The starting design is a 113-residue nanobody directed at the terminase large subunit from Lactobacillaceae. All structures and binding effects described here come from computation, and none has been measured.

Target sequence: DWGISEGLVFDGLFEQRDFSMEEIAKLPKSIGLDFGFKHDPTAGEFMAIDQTNRVVYVYDEFYQQGMLTQAIAQALAQHKAYGLPITADSAEQRLTTELASVYGVPNLRTAGKGKDSVIQGVQYMQSYHYVIHPRVKGLLSEMNTYVYDKDKLGNWLNKPKDENNHAIDALRYAMEQYMFMIDNHYGKYQERTQMLKNLGL

Starting nanobody: DVQLQASGGGSVQAGGSLRLSCVASQNITSSNSLGWYRQVPGSQRERVALIYNDRTKYAGSVEGRFTISRDNAKNSIYLQMNNLKPEDSAVYYCRANLRGLYWGQGTQVTVSS

Predicted structure:
Amino acid sequence: DWGISEGLVFDGLFEQRDFSMEEIAKLPKSIGLDFGFKHDPTAGEFMAIDQTNRVVYVYDEFYQQGMLTQAIAQALAQHKAYGLPITADSAEQRLTTELASVYGVPNLRTAGKGKDSVIQGVQYMQSYHYVIHPRVKGLLSEMNTYVYDKDKLGNWLNKPKDENNHAIDALRYAMEQYMFMIDNHYGKYQERTQMLKNLGL
Amino acid sequence: DVQLQASGGGSVQAGGSLRLSCVASQNITSSNSLGWYRQVPGSQRERVALIYNDRTKYAGSVEGRFTISRDNAKNSIYLQMNNLKPEDSAVYYCRANLRGLYWGQGTQVTVSS
């Protein structure tokens, strides 16, 4: 609620608002996929990104426990994912291989690995404002509950807690390709330089 | 680094006014999510006011009394606080999502009855 903001990773950075597909028609779109199973949902997050105005529109989602690879492939097809880049969790190589080889999911890639990839990805995500379509319920729930971790003494860490993060991780994967993108314009060069500085590169 | 420098706090009597300022070391646009938060010792930090694309949102306890604004030419975020009450006493922090999420150092507001 509005009275509690400390600890929320995306506090003040998202809103729920209806928008039409025409409003985002010309924006590049990307899909993130985070695998779950019995106790954790599999999350597919469908986003359109405006890098100039630093806004991400999350326009569609599937978010469900117990999805086997056939069901995931069906959900991707039903949500019209196949013409768009799909970035999935790198930890589940057997699942991504099955999606690509057995079920023919095109444009599937895996997220980059790294010790601090979550921290760096979340920092990049925090430079955007998020407009979440009303039908996207999993991500909205997670953004309202996704907090920084604490050490054993109760001090806040600059590290998100490893929970309530399935849709958020999927969205992070969808955004990964834009983190290092280089444009031709002088202003875009300045943005890349600042982004590398923010990442400590 | 991006820095946010908050100022304008102080002591006033109830019913008085203060204007907080927050100057960023980097350009601000209407596309940035900007805000003011406050914290009383021993309590969680709470949202006071947010501004994005000239749309504003306020905590119920301050609506009608406080106004957030932005001046892009001066890289500044403001909070005009009118009809101050003792319960408004807190450290006030500005926050901006420039090339990441950044917080100001805070400025103390003390309202005496």

Residues are numbered sequentially along each chain, not by an antibody convention. The nanobody lies against the loops at the target's N-terminus, using its framework as well as its CDRs. Framework Tyr37 and Arg47 engage target Asp11, through a hydrogen bond and a salt bridge respectively, and Arg45 pairs its backbone with that of target Ser5. Arg47 and the CDR2 residues Leu50, Lys57 and Ala59 gather around target Trp2, while Arg55 forms a salt bridge with target Glu15. Binder Ser31 reaches target Asn53, and Ser33 and Tyr52 meet target His129. In CDR3, Arg95 bonds to the Asp11 backbone, and Asn97 and Leu101 rest against target Leu13.

Each variant is compared with the reference, the best design up to that point. Mutations are always in the nanobody.

## Variant 1: Leu50Met

Leu50, in CDR2, lies against the indole ring of target Trp2. Replacing it with methionine is predicted to improve binding. Met50 keeps the Trp2 contact and also reaches target Gly12, and binder Asn97 gains a hydrogen bond to the backbone of target Gln126. A longer, unbranched hydrophobic side chain probably spans the space between Trp2 and Gly12 more easily. This variant becomes the reference.

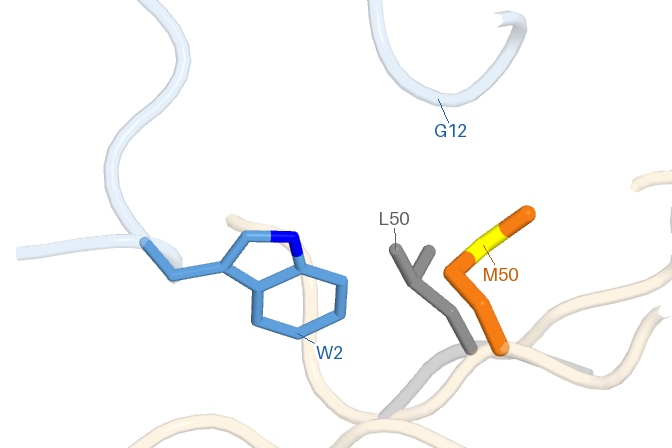
Leu50Met beside target Trp2 and Gly12, with the old side chain in gray, the new one in orange and target residues in blue. In every panel, a dashed line is a polar contact in that particular model; the discussion ignores those that don't recur across predictions.

## Variant 2: Met50Thr + Tyr52His

Both mutations fall in CDR2, where Met50 touches target Trp2 and Gly12 and Tyr52 leans on target His129. The pair is predicted to impair binding. The nanobody adopts a different pose, in which Thr50 retains only Gly12, and His52 meets target Leu13, Ser127 and Tyr128 and bonds to the Gln126 backbone. Shortening both side chains may remove support for the original pose, though their effects cannot be separated. The reference stands.

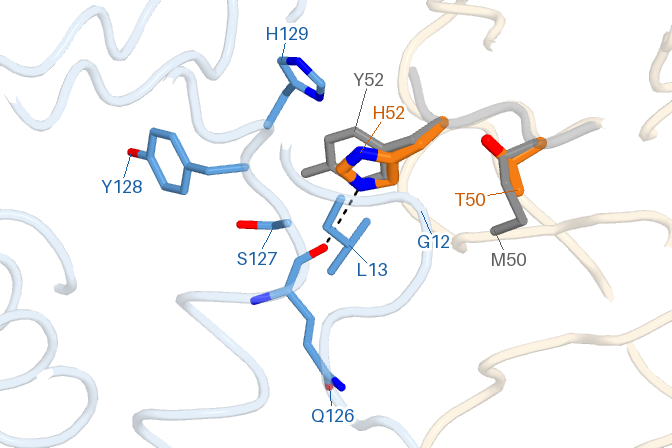
Met50Thr + Tyr52His with target Gly12, Leu13 and Gln126 to His129, the old binder superposed on the new pose.

## Variant 3: Asn97Ser + Leu101Tyr

In CDR3, Asn97 contacts target Leu13 and Ser127 and bonds to the Gln126 backbone, while Leu101 touches Leu13 and target Asn198. Together the mutations are predicted to impair binding greatly. Ser97 preserves the Gln126 bond, and Tyr101 contacts Leu13 and Gln126 and bonds to the target Asp11 backbone. Elsewhere, binder Arg95 loses a bond to the target Gly12 backbone. The bulkier ring may disturb how CDR3 sits, but this variant alone cannot identify the responsible mutation. It is set aside.

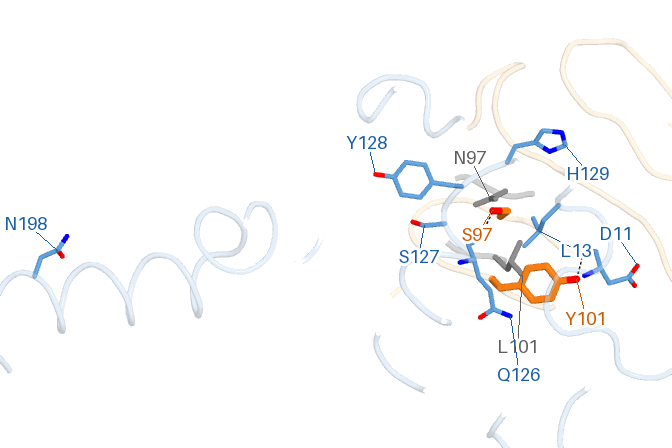
Asn97Ser + Leu101Tyr among target Asp11, Leu13, Gln126 to His129 and Asn198.

## Variant 4: Tyr52Trp + Asn97Asp

This variant enlarges Tyr52, the neighbor of target His129, and puts a charge in place of Asn97, which bonds to the target Gln126 backbone. A large impairment of binding is predicted. Trp52 keeps His129 and adds target Val55, but Asp97 touches only Leu13. Aspartate cannot donate a hydrogen bond to a backbone carbonyl, which may explain the missing Gln126 link, although the tryptophan could also contribute to the outcome. Neither mutation is kept.

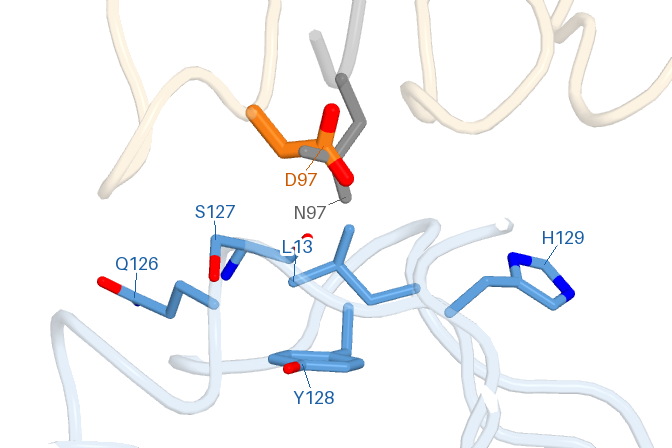
Asn97Asp near target Leu13 and Gln126 to His129.

## Variant 5: Asn97Thr

Here Asn97 changes alone, from its place between target Leu13, Gln126 and Ser127. Threonine is predicted to impair binding severely, and the model finds no reliable placement for the nanobody. Since a hydroxyl can still donate a hydrogen bond, the difficulty may be the β-branched shape, which could crowd the site or strain the loop. Asn97 remains in the reference.

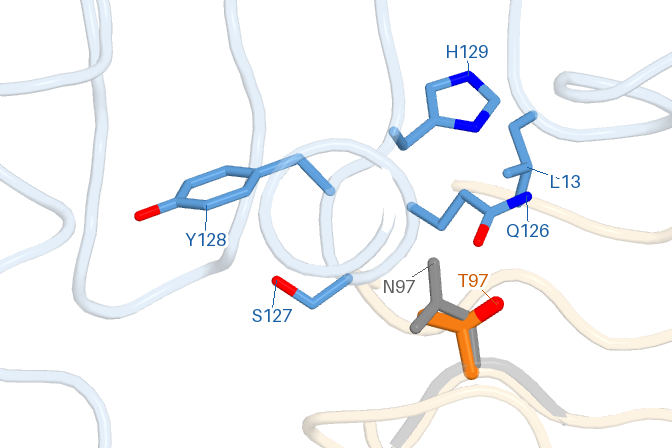
Asn97Thr superposed on the earlier design's pose, with target Leu13 and Gln126 to His129.

## Variant 6: Lys57Leu + Arg95His

Lys57 lies along target Trp2, and Arg95 bonds to the backbone of target Asp11 and Gly12. The double mutation is predicted to impair binding sharply, leaving the docking too uncertain to read contacts from. Histidine may be too short to reach that backbone, and leucine lacks the charge that lysine can present to an aromatic ring. Either loss could matter, and both original residues stay.

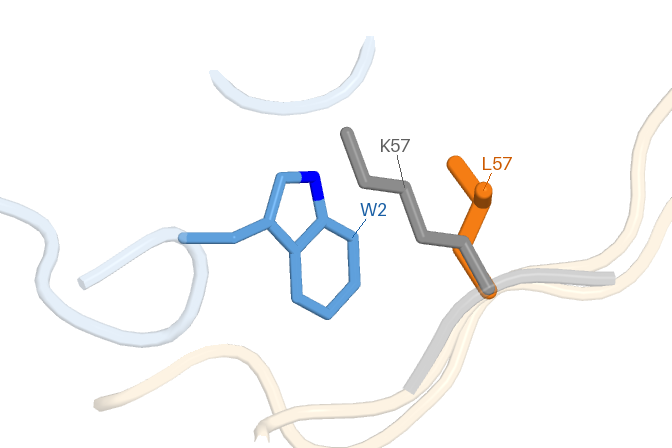
Lys57Leu next to target Trp2, with the variant placed on the earlier design's pose.

## Variant 7: Ala59Glu

Ala59 sets its methyl group against target Trp2. Glutamate here is predicted to impair binding substantially. Glu59 only grazes Trp2, and binder Arg95 loses its bond to the Gly12 backbone, although Arg45 gains contacts with target Glu6. Exchanging a small nonpolar contact for a carboxylate may be costly in this setting, but these modest changes do not fully explain the size of the effect. The reference is unchanged.

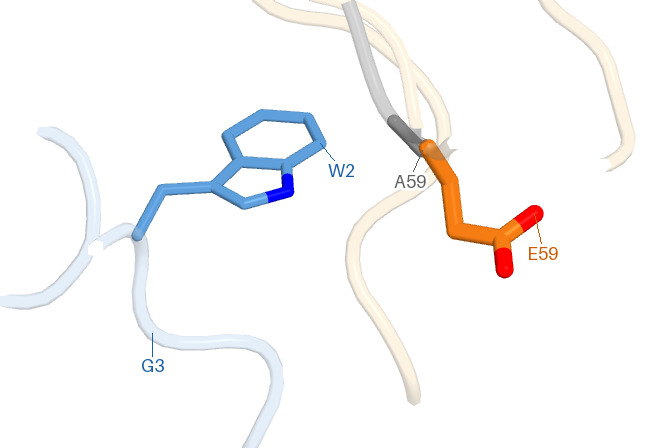
Ala59Glu alongside target Trp2 and Gly3.

## Variant 8: Ser33Thr + Ala59Glu

The same mutation beside target Trp2 is now combined with one at CDR1 Ser33, which in the reference bonds to the target Gly12 backbone. This combination is predicted to improve binding. Thr33 contacts target Leu13 and bonds to His129, Glu59 lies against Trp2, and the backbones of binder Asn97 and Leu98 gain bonds to target Arg54.

Ser33Thr is the only difference from variant 7, so it accounts for the reversal, plausibly by adding a methyl group against Leu13 while keeping a hydroxyl. Whether Glu59 helps in its presence is untested. Both mutations enter the new reference.

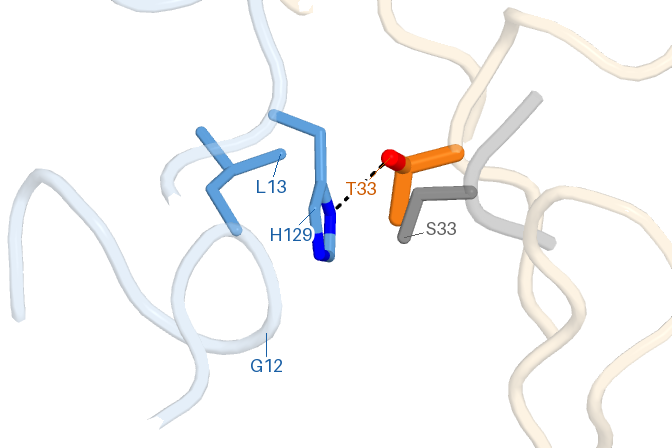
Ser33Thr with target Gly12, Leu13 and His129.

## Variant 9: Asn97Ser

Asn97 now touches target Leu13 and Ser127 and bonds to Arg54 and the Gln126 backbone. Serine, introduced on its own, is predicted to improve binding. Ser97 keeps just the Gln126 bond, while binder Tyr37 and Tyr52 gain bonds to the backbone of target Asp11 and Asn53, respectively. Glu59 loses its Trp2 contact. A small, unbranched donor may preserve the useful bond while letting the rest of the interface settle. Ser97 is carried forward into the reference.

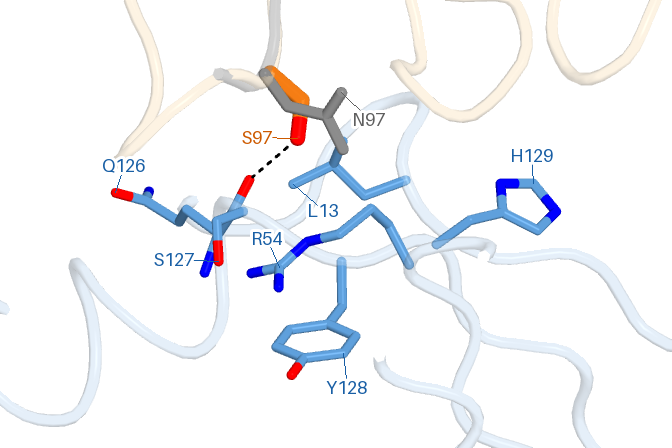
Asn97Ser amid target Leu13, Arg54 and Gln126 to His129.

## Variant 10: Leu101Tyr

Leu101 sits against target Leu13 and Gln126 in the reference. Tyrosine alone is predicted to impair binding markedly, and no dependable pose emerges. The site probably suits a compact aliphatic side chain better than a long, rigid phenol. This also points to Tyr101 as the likely liability in variant 3, although the background differs. Leu101 is retained.

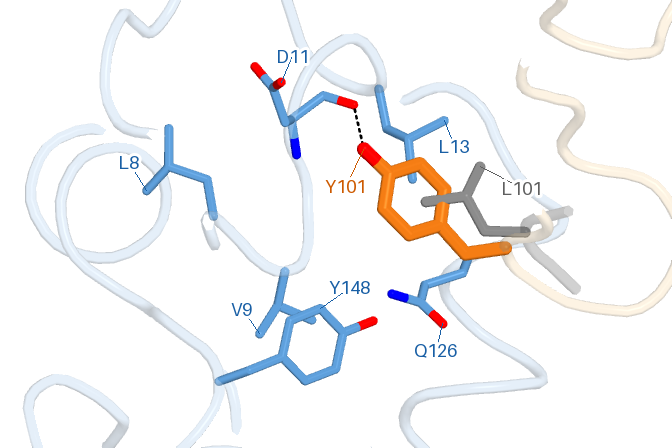
Leu101Tyr with target Leu8, Val9, Asp11, Leu13, Gln126 and Tyr148.

## Variant 11: Ser30Asn + Leu101Tyr

Ser30, in CDR1, has no consistent contact with the target, whereas Leu101 touches target Leu13 and Gln126. Mutating both is predicted to impair binding heavily. Asn30 likewise finds no steady partner, and the pose shifts so that Tyr101 meets target His129. The backbone bonds from binder Arg45 to Ser5 and from Arg95 to Asp11 disappear. Asn30 apparently cannot offset the tyrosine, and the variant is discarded.

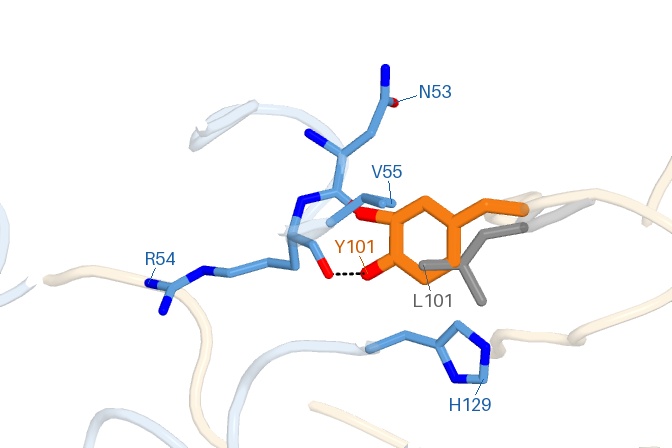
Leu101Tyr with target Asn53, Arg54, Val55 and His129, the old binder overlaid on the new pose.

## Variant 12: Ser97Asp

Ser97 contributes a hydrogen bond to the target Gln126 backbone. With aspartate in its place, binding is predicted to be greatly impaired, and the nanobody cannot be positioned with confidence. As variant 4 suggested, a carboxylate is probably a poor partner for a backbone carbonyl, and it is costly to shield from water. Ser97 stays.

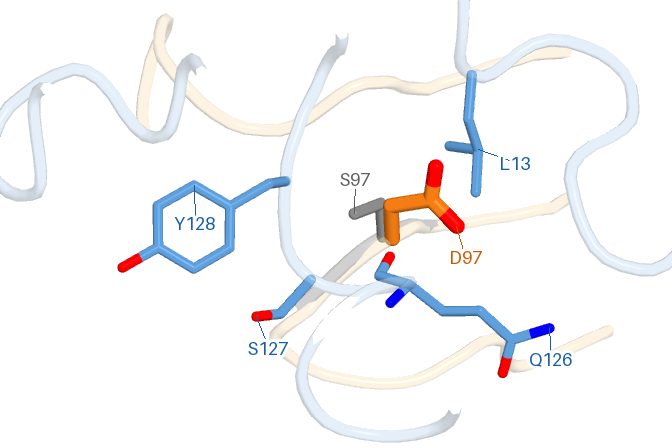
Ser97Asp overlaid on the earlier design's pose, near target Leu13 and Gln126 to Tyr128.

## Variant 13: Leu98Pro

Leu98, in CDR3, makes only slight contact with target Ser127. Proline is predicted to impair binding strongly, with no well-defined complex. Losing so light a contact hardly explains this. More likely, proline restricts the backbone and reshapes the loop that presents Ser97 and Leu101. The mutation is dropped.

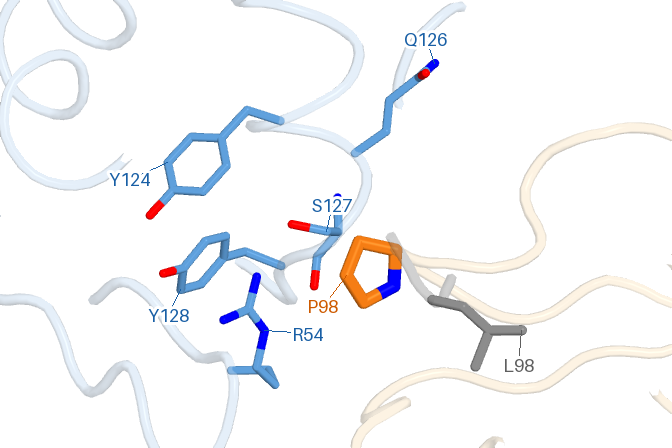
Leu98Pro placed on the earlier design's pose, with target Arg54, Tyr124 and Gln126 to Tyr128.

## Variant 14: Leu98Ile + Gly100Asp

Leu98 brushes target Ser127, and Gly100 lies at the edge of contact with target Gln123, Gln126 and Ser127. These mutations are predicted to impair binding by a wide margin. The Ile98 backbone bonds to target Arg54 and Asp100 remains peripheral, but binder Leu101 loses its contact with target Leu13. Added branching or the loss of glycine's flexibility could alter the turn, and the two cannot be told apart here. The reference holds.

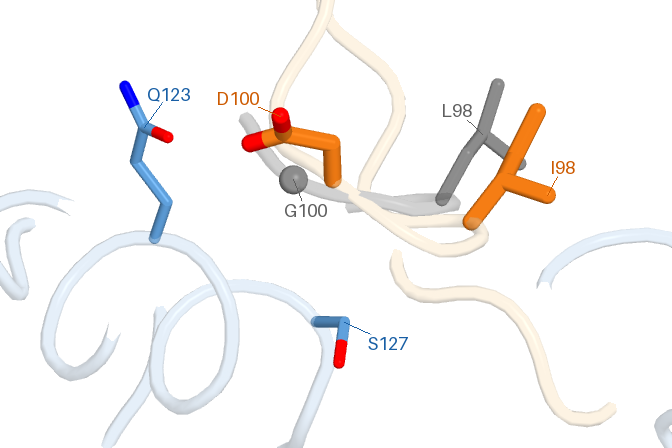
Leu98Ile + Gly100Asp facing target Gln123 and Ser127.

## Variant 15: Ser97Glu + Leu101Tyr

Ser97 bonds to the target Gln126 backbone, and Leu101 contacts both Gln126 and Leu13. Replacing them is predicted to impair binding severely, and the pose is left unresolved. Glutamate plausibly shares aspartate's drawbacks, but tyrosine is already damaging alone, so the effect of Glu97 is unknown. Neither is adopted.

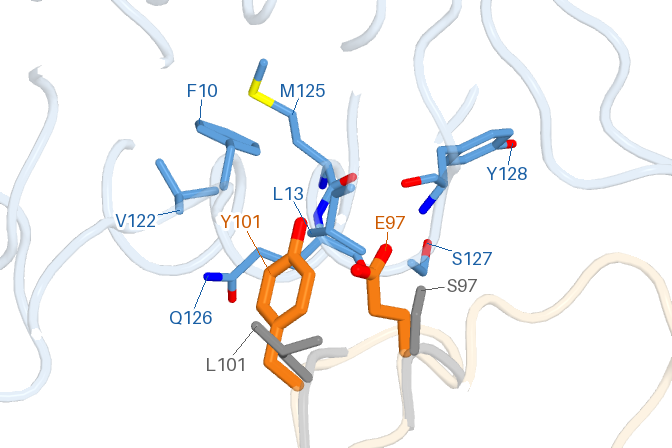
Ser97Glu + Leu101Tyr superposed on the earlier design's pose, with target Phe10, Leu13, Val122 and Met125 to Tyr128.

## The resulting design

The best design is variant 9, carrying Ser33Thr + Leu50Met + Ala59Glu + Asn97Ser. It is predicted to improve binding greatly over the start, and its interface is modelled with confidence.

Final nanobody: DVQLQASGGGSVQAGGSLRLSCVASQNITSSNTLGWYRQVPGSQRERVAMIYNDRTKYEGSVEGRFTISRDNAKNSIYLQMNNLKPEDSAVYYCRASLRGLYWGQGTQVTVSS

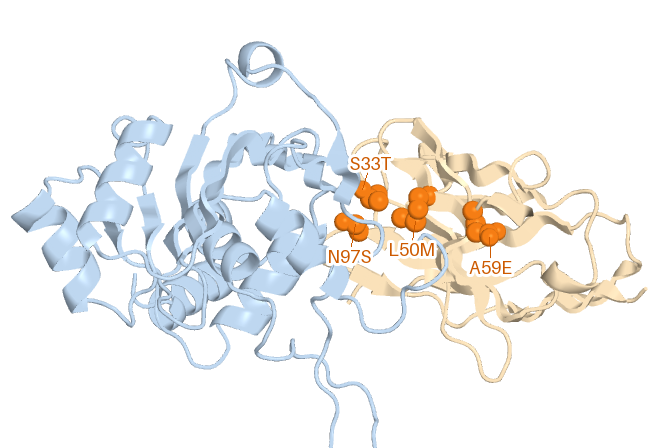
The whole final complex, with the target in pale blue, the binder in pale orange and the side chains that differ from the start as orange spheres.

## What the target wants from a binder

The predictions favor covering target Trp2 with long side chains: a flexible, hydrophobic Met50 that also reaches Gly12, together with Arg47 and Lys57. Binder Tyr37, Arg47 and Arg95 supply donors and positive charge around target Asp11, Arg45 bonds to Ser5, Arg55 pairs with Glu15, and the aromatic Tyr52 covers His129. These supporting residues are retained features that were not mutated individually.

Around target Leu13, the predictions favor modest nonpolar bulk from Thr33 and Leu101, with a small, unbranched donor at position 97, preferably serine, for the Gln126 backbone. They disfavor threonine or aspartate at 97, tyrosine at 101, proline at 98 and the paired change Leu98Ile + Gly100Asp. Glu59 is unfavorable on its own and has no steady contact in the final design, so it is best regarded as tolerated alongside Thr33.